# Antibody substitutions against a Geodermatophilaceae response regulatory domain-containing protein

Target (residues unprefixed): MRVLVAARDVRVRRSLSSLLELHGDRVVGTTGTPRLLAQLATDLAPDLVVLELSRREHAQDLLVVAELARRGRAVIAVCSGRISMTAVLRAGARACLDEDVEFPDRLAEAVRSVTPPPLPAPPR

Starting Fv (heavy H: and light L:, each numbered sequentially): VH: EVQLVESGGGLVQPGGSLRLSCAASGFTFSKSLMHWVRQAPGKGLEWVARISIKSGSTRYADSVKGRFTISADTSKNTAYLQMNSLRAEDTAVYYCARVNDENRFIWFFLSYWGQGTLVTVSS VL: DIQMTQSPSSLSASVGDRVTITCRASQDITRSDNVFLAWYQQKPGKAPKLLIYWNDELASGVPSRFSGSGSGTDFTLTISSLQPEDFATYYCQQGVLYPWTFGQGTKVEIK

In silico complex, binder last:
Amino acid sequence: MRVLVAARDVRVRRSLSSLLELHGDRVVGTTGTPRLLAQLATDLAPDLVVLELSRREHAQDLLVVAELARRGRAVIAVCSGRISMTAVLRAGARACLDEDVEFPDRLAEAVRSVTPPPLPAPPR
Amino acid sequence: EVQLVESGGGLVQPGGSLRLSCAASGFTFSKSLMHWVRQAPGKGLEWVARISIKSGSTRYADSVKGRFTISADTSKNTAYLQMNSLRAEDTAVYYCARVNDENRFIWFFLSYWGQGTLVTVSS
Amino acid sequence: DIQMTQSPSSLSASVGDRVTITCRASQDITRSDNVFLAWYQQKPGKAPKLLIYWNDELASGVPSRFSGSGSGTDFTLTISSLQPEDFATYYCQQGVLYPWTFGQGTKVEIK
């Protein structure tokens, strides 16, 4: 699956990317600026967006989730314990995952639960 | 201070059973990822099993699958390894170990280890 | 399964020597620039102790004379100036795939 990753911290972006590739997904782009996600999703056409929600700016990040979902993008949110899972899912995220020792397995499960649109077979 | 204390090792005949315990303190047990690693006498380290305490999700090495069961009791802050159908090649020092769950993304490495308990499988 | 192979199996060294231990993985253990590799030190009769994780990050309380390097499938633990407390057996470990696997160990002995 082709994945666009967003997290403000560079180490978090690298680690999320590592976990996705560990389970056979392809990271096609990353950003430290979630407000750019709608434009980057248009440019890169990912199957899935993975976004770490900020504890300080989570209201703005929920607006980004809602915009991506409105445009038909599958979004998996990485949530802190202070952000309502219900609010994230209402914004249109396909999943809201806590970042704990189970996160690697939970991320893999959530990615597999997303069914991207069928792509045309590539020319040989 | 993080402490892991194994117990329950001993001498057992082939085909026998034994339950190891790992008593834990100094951290939030209910959020932990706990492992068992064994070391045969004079040999290297072999990963055996792990459990996520929160979900109860488990994984096992192929060499022990179907014979060993990892479990936990959060009321006692204790992880267990139930070992059935023991074989001579199961003779080892058994360590319980824990990933660091206080820091992000270092869940792939064993930050804390107990002192080990010896299991000898012999006639 | 990923096999981890260490070299040498043992070595003799004097205090103050620079010591190099290698570890080879049977397949790539790097994902997006993160290397799923740890090094452990084990003294006789004691449990292993984590020295290095993510290939080159020192665990808490580990002296700066220890370092990790390498990429792809070939990795190195270096002790820049061997101290008396460093005589031990060293193990590498991959954490990229279950079952997690360890190298067979490298024993560092007093010459």
């Amino acid at each position: 699956m082709r994945v666009l990753v967003a997290a403000r911290d560079v180490r978090v972006r690298r680690s999320l990317s590592s976990l996705l590739e560990l389970h056979g997904d392809r990271v096609v782009g990353t950003t430290g600026t979630p407000r750019l996600l709608a434009q980057l999703a248009t440019d890169l056409a990912p199957d899935l967006v993975v976004l770490e929600l900020s504890r300080r700016e989570h209201a703005q990040d929920l607006l980004v989730v809602a915009e991506l979902a409105r445009r038909g993008r599958a979004v998996i949110a990485v949530c802190s314990g202070r952000i309502s899972m219900t609010a994230v899912l209402r914004a249109g995220a396909r999943a809201c995952l806590d970042e704990d020792v189970e996160f690697p397995d939970r991320l893999a499960e959530a990615v597999r639960s997303v069914t991207p649109p069928p792509l045309p077979a590539p020319p040989r | 201070e993080v402490q892991l204390v194994e117990s329950g090792g001993g001498l057992v005949q082939p085909g026998g059973s034994l339950r190891l315990s790992c008593a834990a303190s100094g951290f939030t047990f209910s959020k932990s990822l706990m492992h068992w690693v064994r070391q045969a006498p004079g040999k290297g380290l072999e990963w055996v099993a792990r459990i996520s305490i929160k979900s109860g999700s488990t994984r096992y090495a192929d060499s022990v699958k179907g014979r060993f069961t990892i479990s936990a009791d959060t009321s006692k802050n204790t992880a267990y390894l139930q070992m059935n159908s023991l074989r001579a090649e199961d003779t080892a020092v058994y360590y319980c170990a824990r990933v660091n769950d206080e820091n992000r993304f270092i869940w792939f490495f064993l930050s804390y280890w107990g002192q080990g308990t010896l299991v000898t499988v012999s006639s | 399964d990923i096999q981890m192979t260490q070299s040498p199996s043992s070595l003799s060294a004097s205090v103050g020597d620079r010591v190099t231990i290698t570890c080879r993985a049977s397949q790539d253990i790097t994902r997006s620039d993160n290397v799923f590799l740890a090094w452990y030190q084990q003294k006789p009769g004691k449990a292993p102790k984590l020295l290095i994780y993510w290939n080159d990050e020192l665990a808490s309380g580990v002296p700066s004379r220890f370092s990790g390097s390498g990429s792809g499938t070939d990795f190195t633990l270096t002790i820049s100036s061997l101290q008396p407390e460093d005589f031990a057996t060293y193990y590498c470990q991959q954490g990229v795939l279950y079952p997690w696997t360890f190298g067979q160990g490298t024993k560092v002995e007093i010459k």

All structures and changes in binding were predicted computationally, and none was confirmed by measurement.

## H:S55G, H:D101S, L:R31N and L:N34T

These substitutions seemed to diminish predicted affinity sharply, and the mutant could not be placed reliably on the target. In the starting design, the first baseline, H:Ser55 hydrogen-bonded to target Glu102, while H:Asp101 only grazed Val101. L:Arg31 lay against Ser18, Glu21 and Leu22, and L:Asn34 hydrogen-bonded to Ser18. Removing a hydroxyl and shortening the arginine may have loosened both chains' hold.

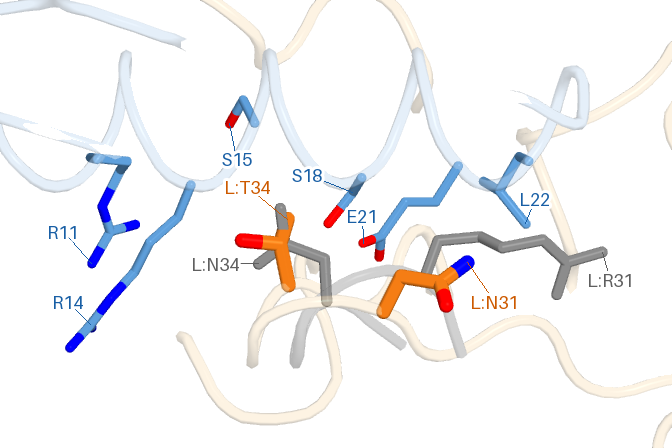
L:R31N and L:N34T near target Arg14, Ser18, Glu21 and Leu22, with old side chains gray, new ones orange and target residues blue. Throughout, dashed lines are the polar contacts of just the one model drawn; only those that persist from model to model count as bonds in the text.

## H:F105A and H:F108Y

Relative to the baseline, this pair was predicted to bind far worse, and no credible complex emerged. In CDR-H3, H:Phe105 had nestled among Val12, Ser15, Leu19, Glu99 and Phe103, with H:Phe108 against Leu19 and Pro104. Alanine would leave that largely hydrophobic patch unfilled, while tyrosine would bring a hydroxyl to nonpolar neighbors.

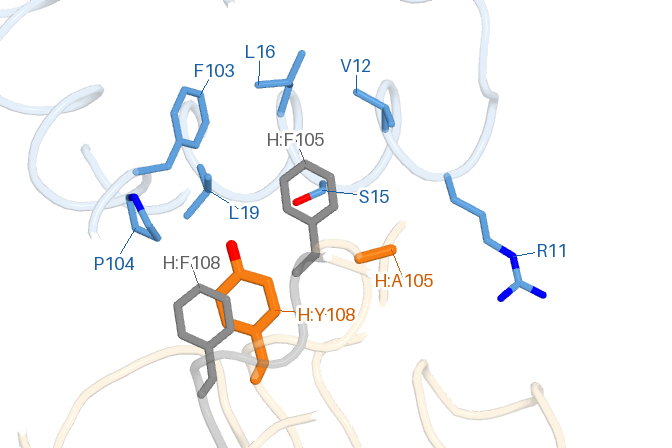
H:F105A and H:F108Y near target Val12, Leu19, Phe103 and Pro104.

## H:S55H, H:F105H, L:S32H and L:W54D

With these substitutions, predicted binding fell steeply, leaving the pose uncertain. Histidine is more polar than phenylalanine and plausibly suited the Leu19 patch poorly. It might also have crowded the sites where H:Ser55 and L:Ser32 hydrogen-bonded to Glu102 and Glu21, respectively. L:Trp54 had no stable target contact to lose.

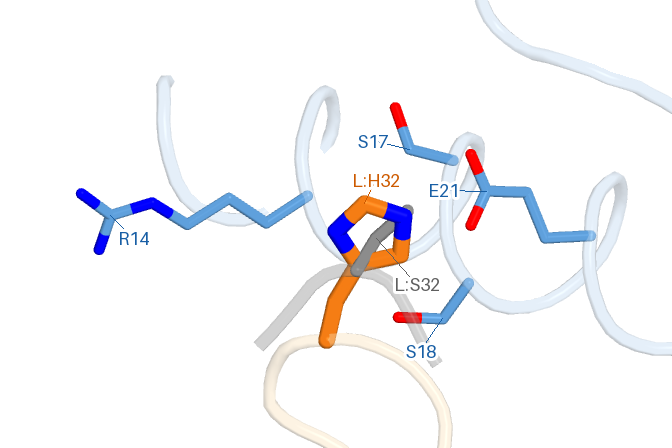
L:S32H near target Ser17, Ser18 and Glu21.

## H:L33K and H:W107F

The predicted effect of this pair was much weaker binding, with no dependable pose. H:Leu33 had rested on Val101, and H:Trp107 had spanned the Glu99–Val101 loop plus Phe103 and Pro104. Lysine put a charge at a hydrophobic contact, and phenylalanine offered a smaller ring. Either could have been responsible.

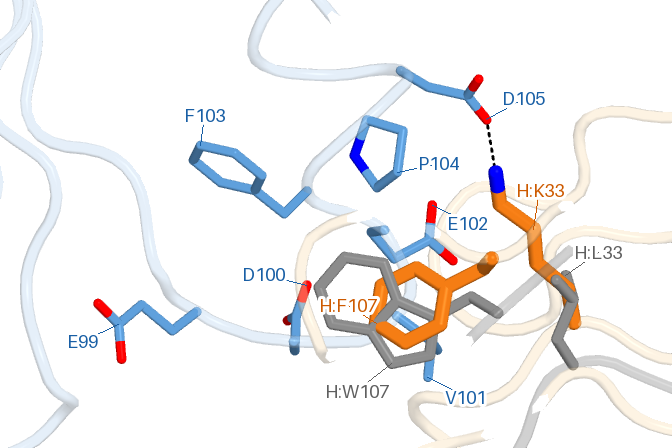
H:W107F and H:L33K beside target Glu99 through Asp105.

## H:S52G, H:S57R, L:N34L and L:A59L

Built from the baseline, this mutant was predicted to bind about equally well. H:Gly52 gave up serine's hydrogen bond and most of its contact with Glu102, while H:Arg57 gained a salt bridge to Glu109. L:Leu34 lost asparagine's hydrogen bond to Ser18 but packed along Arg14, Ser15 and Ser18. L:Leu59 stayed clear of the target.

Elsewhere, changes included a new L:Asp33–Arg14 salt bridge and loss of the H:Lys54–Asp100 bridge. Gains and losses apparently canceled, and the baseline stood.

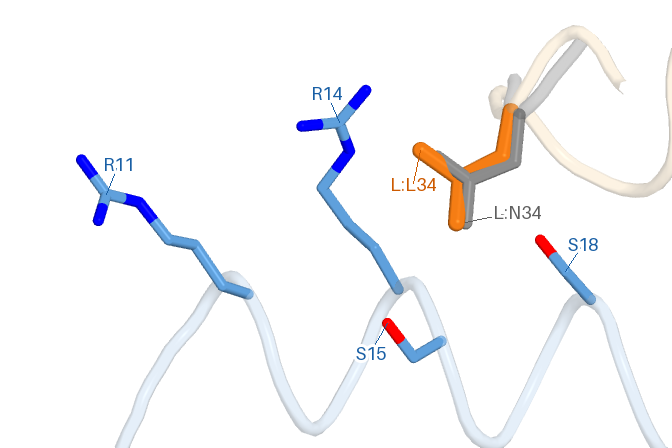
L:N34L near target Arg14, Ser15 and Ser18.

## H:S52M, H:S55N, H:F108M and L:F36H

Against the target, this mutant showed a large computed loss in affinity and no trustworthy pose. Larger residues replaced both CDR-H2 serines that hydrogen-bonded to Glu102, possibly crowding it. Flexible methionine replaced the flat ring on Leu19 and Pro104, and histidine made the L:Phe36 contact with Ser18 more polar. Their separate effects remained unknown.

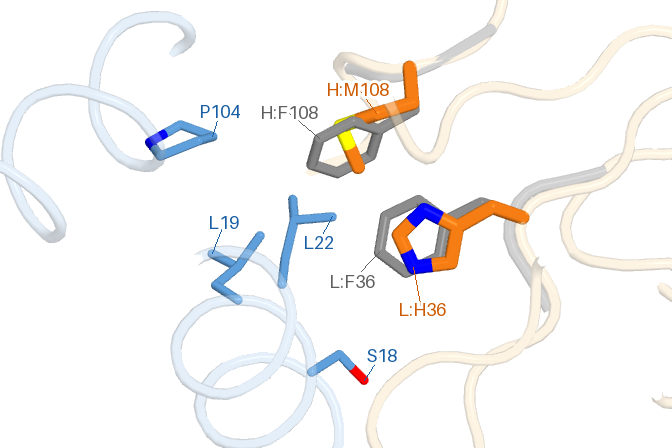
H:F108M and L:F36H, overlaid on the earlier design's pose, near target Ser18, Leu19, Leu22 and Pro104.

## H:R104L and L:L97D

This pair seemed to cut predicted affinity severely, and the complex could not be modeled with confidence. H:Arg104 had formed salt bridges with Glu52 and Glu99 while leaning on Val12. Leucine could supply hydrophobic contact but no countercharge, a plausible cause. However, L:L97D also introduced a charge where leucine had brushed target Leu22.

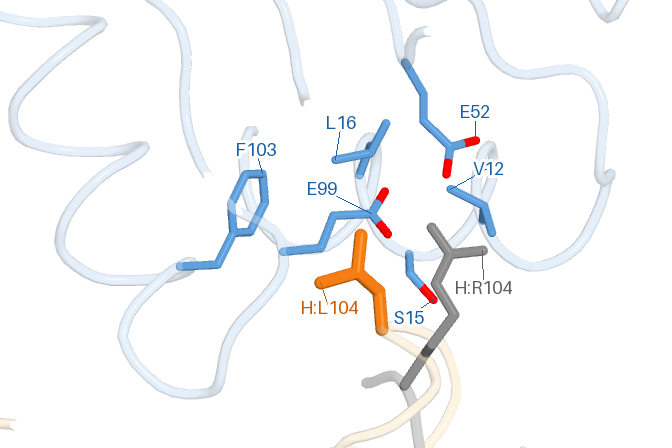
H:R104L near target Val12, Glu52 and Glu99.

## H:S52A and H:N100D

Relative to the baseline, this pair was predicted to bind better, and it became the new baseline. H:Ala52 still packed against Glu102 without serine's hydrogen bond, suggesting that a small side chain sufficed. H:100 had no consistent target contact before or after, and the H:Lys54–Asp100 salt bridge disappeared. The contacts did not explain the gain.

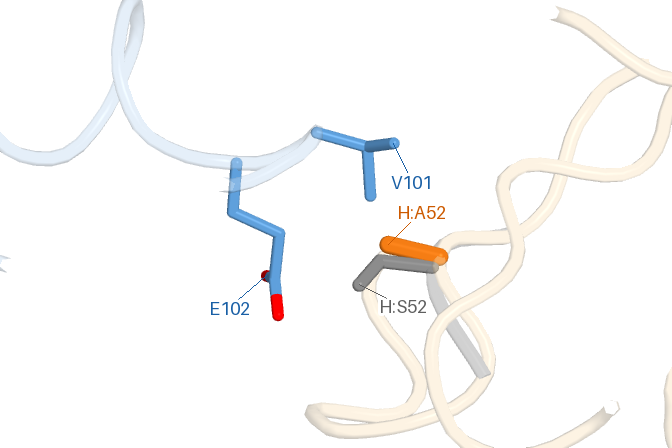
H:S52A near target Val101 and Glu102.

## H:R59P, H:F105L, H:F108Y and L:F36R

With these substitutions, modeled binding dropped markedly, and no convincing pose remained. Proline removed the H:Arg59 salt bridge to Asp105 and may have distorted the backbone. Leucine kept H:105 hydrophobic but lacked the ring that had reached from Val12 to Phe103. Tyrosine again added polarity beside Leu19, and arginine replaced the L:Phe36 ring near Ser18 with a charge.

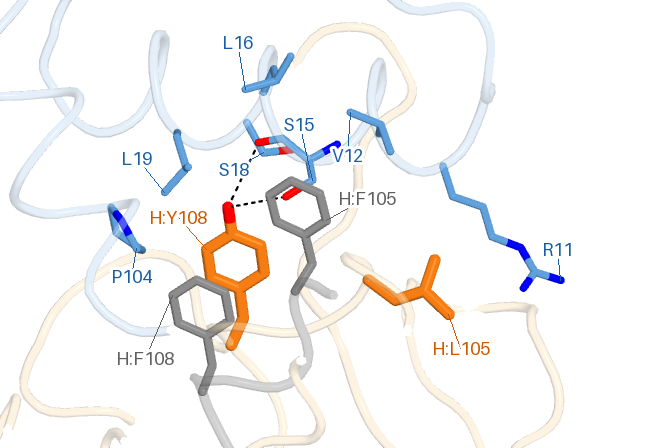
H:F105L and H:F108Y near target Val12, Ser15, Leu19 and Pro104.

## H:S57K, L:S32G, L:D33E and L:N34L

The predicted effect of these substitutions was stronger binding, and all were carried forward. H:Lys57 reached Glu109 for a salt bridge, where serine had merely skimmed Glu102. In CDR-L1, L:Gly32 lost serine's packing and side-chain hydrogen bond but kept the backbone bond to Glu21.

L:Glu33, longer than the aspartate that had hardly reached Arg14, packed against it and formed a salt bridge. L:Leu34 traded asparagine's side-chain hydrogen bonds for packing that extended to Ser15 and a backbone bond to Ser18. Because L:N34L had also appeared in a neutral mutant, the benefit could only be assigned to the group.

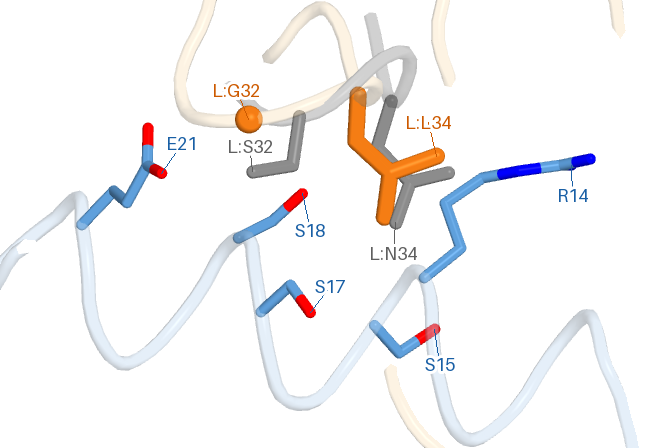
L:N34L and L:S32G near target Arg14, Ser15, Ser18 and Glu21.

## L:V35A and L:G95S

Built from the updated baseline, this mutant was the stronger predicted binder and took its place. Neither position touched the target consistently, before or after. A smaller side chain in CDR-L1 and a less flexible residue in CDR-L3 might have settled the loops, but the contacts offered no explanation.

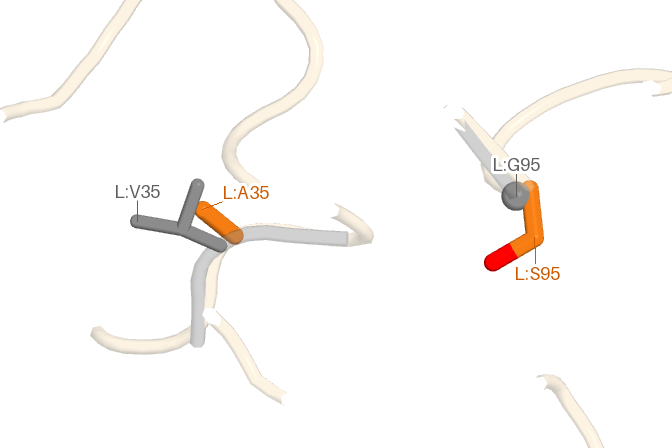
L:V35A and L:G95S, with no target residue close enough to draw.

## H:D101S and L:E57D

This pair gave essentially no change in computed affinity and was not kept. H:Ser101, like the aspartate, scarcely met Val101. L:Asp57 formed a salt bridge with Arg11 that glutamate had not made, while the H:Arg50–Asp105 bridge was lost, perhaps offsetting it. Tolerance of H:D101S here suggested that other substitutions had driven the first mutant's decline.

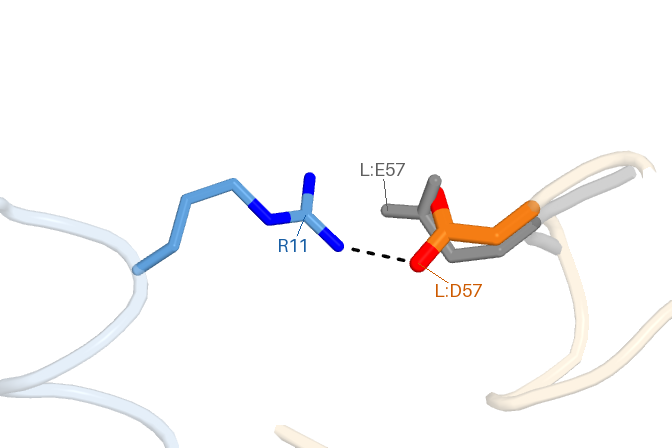
L:E57D near target Arg11.

## H:W107K, L:L34E, L:F36T and L:V96R

These substitutions seemed to diminish predicted affinity greatly, leaving no reliable pose. Lysine could in principle pair with Glu99 or Asp100, but lacked tryptophan's broad face for Val101, Phe103 and Pro104. Glutamate replaced the leucine packed along Arg14, Ser15 and Ser18. Threonine and arginine brought polarity toward Leu22, which L:Phe36 had by then covered and L:Val96 had touched lightly.

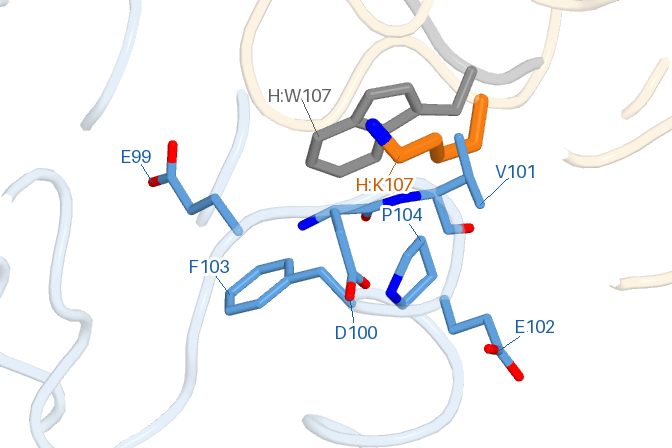
H:W107K, overlaid on the earlier design's pose, beside target Glu99 through Pro104.

## H:K57N and H:W107N

Relative to the baseline, this pair was expected to bind far worse, although a pose was retained. H:Asn57 hydrogen-bonded to Glu102, which lysine, no longer bridging to Glu109, had only grazed. H:Asn107 hydrogen-bonded to the Val101 backbone but surrendered tryptophan's extensive packing. The new bonds apparently could not replace that surface, consistent with the other mutants lacking H:Trp107.

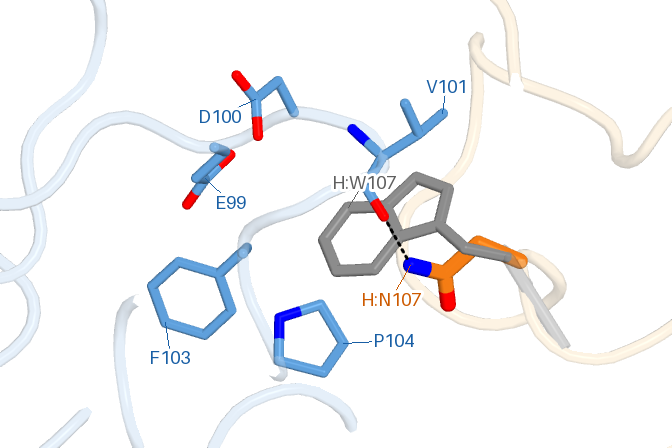
H:W107N near target Glu99, Asp100, Val101, Phe103 and Pro104.

## The resulting design

The best design carried H:S52A, H:N100D, H:S57K, L:S32G, L:D33E, L:N34L, L:V35A and L:G95S. It was predicted to bind far better than the start, with a confidently modeled interface.

Final sequences: VH: EVQLVESGGGLVQPGGSLRLSCAASGFTFSKSLMHWVRQAPGKGLEWVARIAIKSGKTRYADSVKGRFTISADTSKNTAYLQMNSLRAEDTAVYYCARVDDENRFIWFFLSYWGQGTLVTVSS VL: DIQMTQSPSSLSASVGDRVTITCRASQDITRGELAFLAWYQQKPGKAPKLLIYWNDELASGVPSRFSGSGSGTDFTLTISSLQPEDFATYYCQQSVLYPWTFGQGTKVEIK

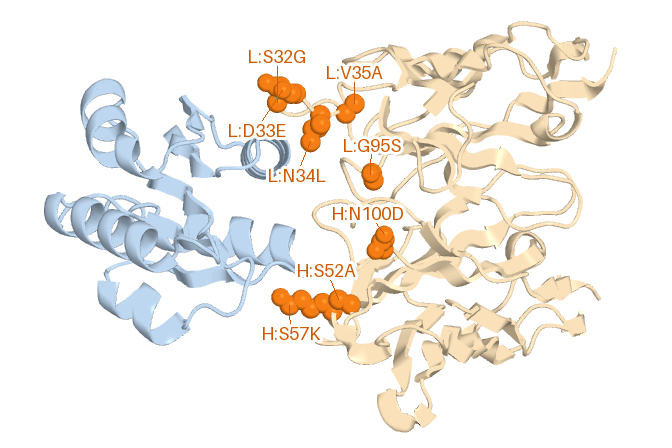
The final complex, with the target pale blue, the binder pale orange and side chains differing from the start as orange spheres.

## What the target wants from a binder

The predictions favored a CDR-H3 core of large aromatics: H:Phe105 among Val12, Leu16, Leu19 and Phe103, H:Trp107 across the Glu99 loop and Pro104, and H:Phe108 on Leu19, Leu22 and Pro104. Hydrophobic H:Leu33 and L:Phe36 covered Val101 and Leu22, respectively.

Around that core, they favored complementary charges, with H:Arg104 facing Glu52 and Glu99, H:Arg50 facing Asp105, and L:Glu33 facing Arg14. Glu102 suited small neighbors, with alanine at H:52 and a hydrogen-bonding serine at H:55. Along the Arg14–Leu22 helix, the preferred CDR-L1 combined packing by L:Arg31 and L:Leu34 with backbone hydrogen bonds from those residues and L:Gly32.

The predictions argued against shrinking the core aromatics or making them polar, removing the H:Arg104 charge, or enlarging H:52 and H:55. Since every mutant carried several substitutions, these preferences remained inferences, firmest at H:105, H:107 and H:108, where different replacements repeatedly accompanied large predicted losses.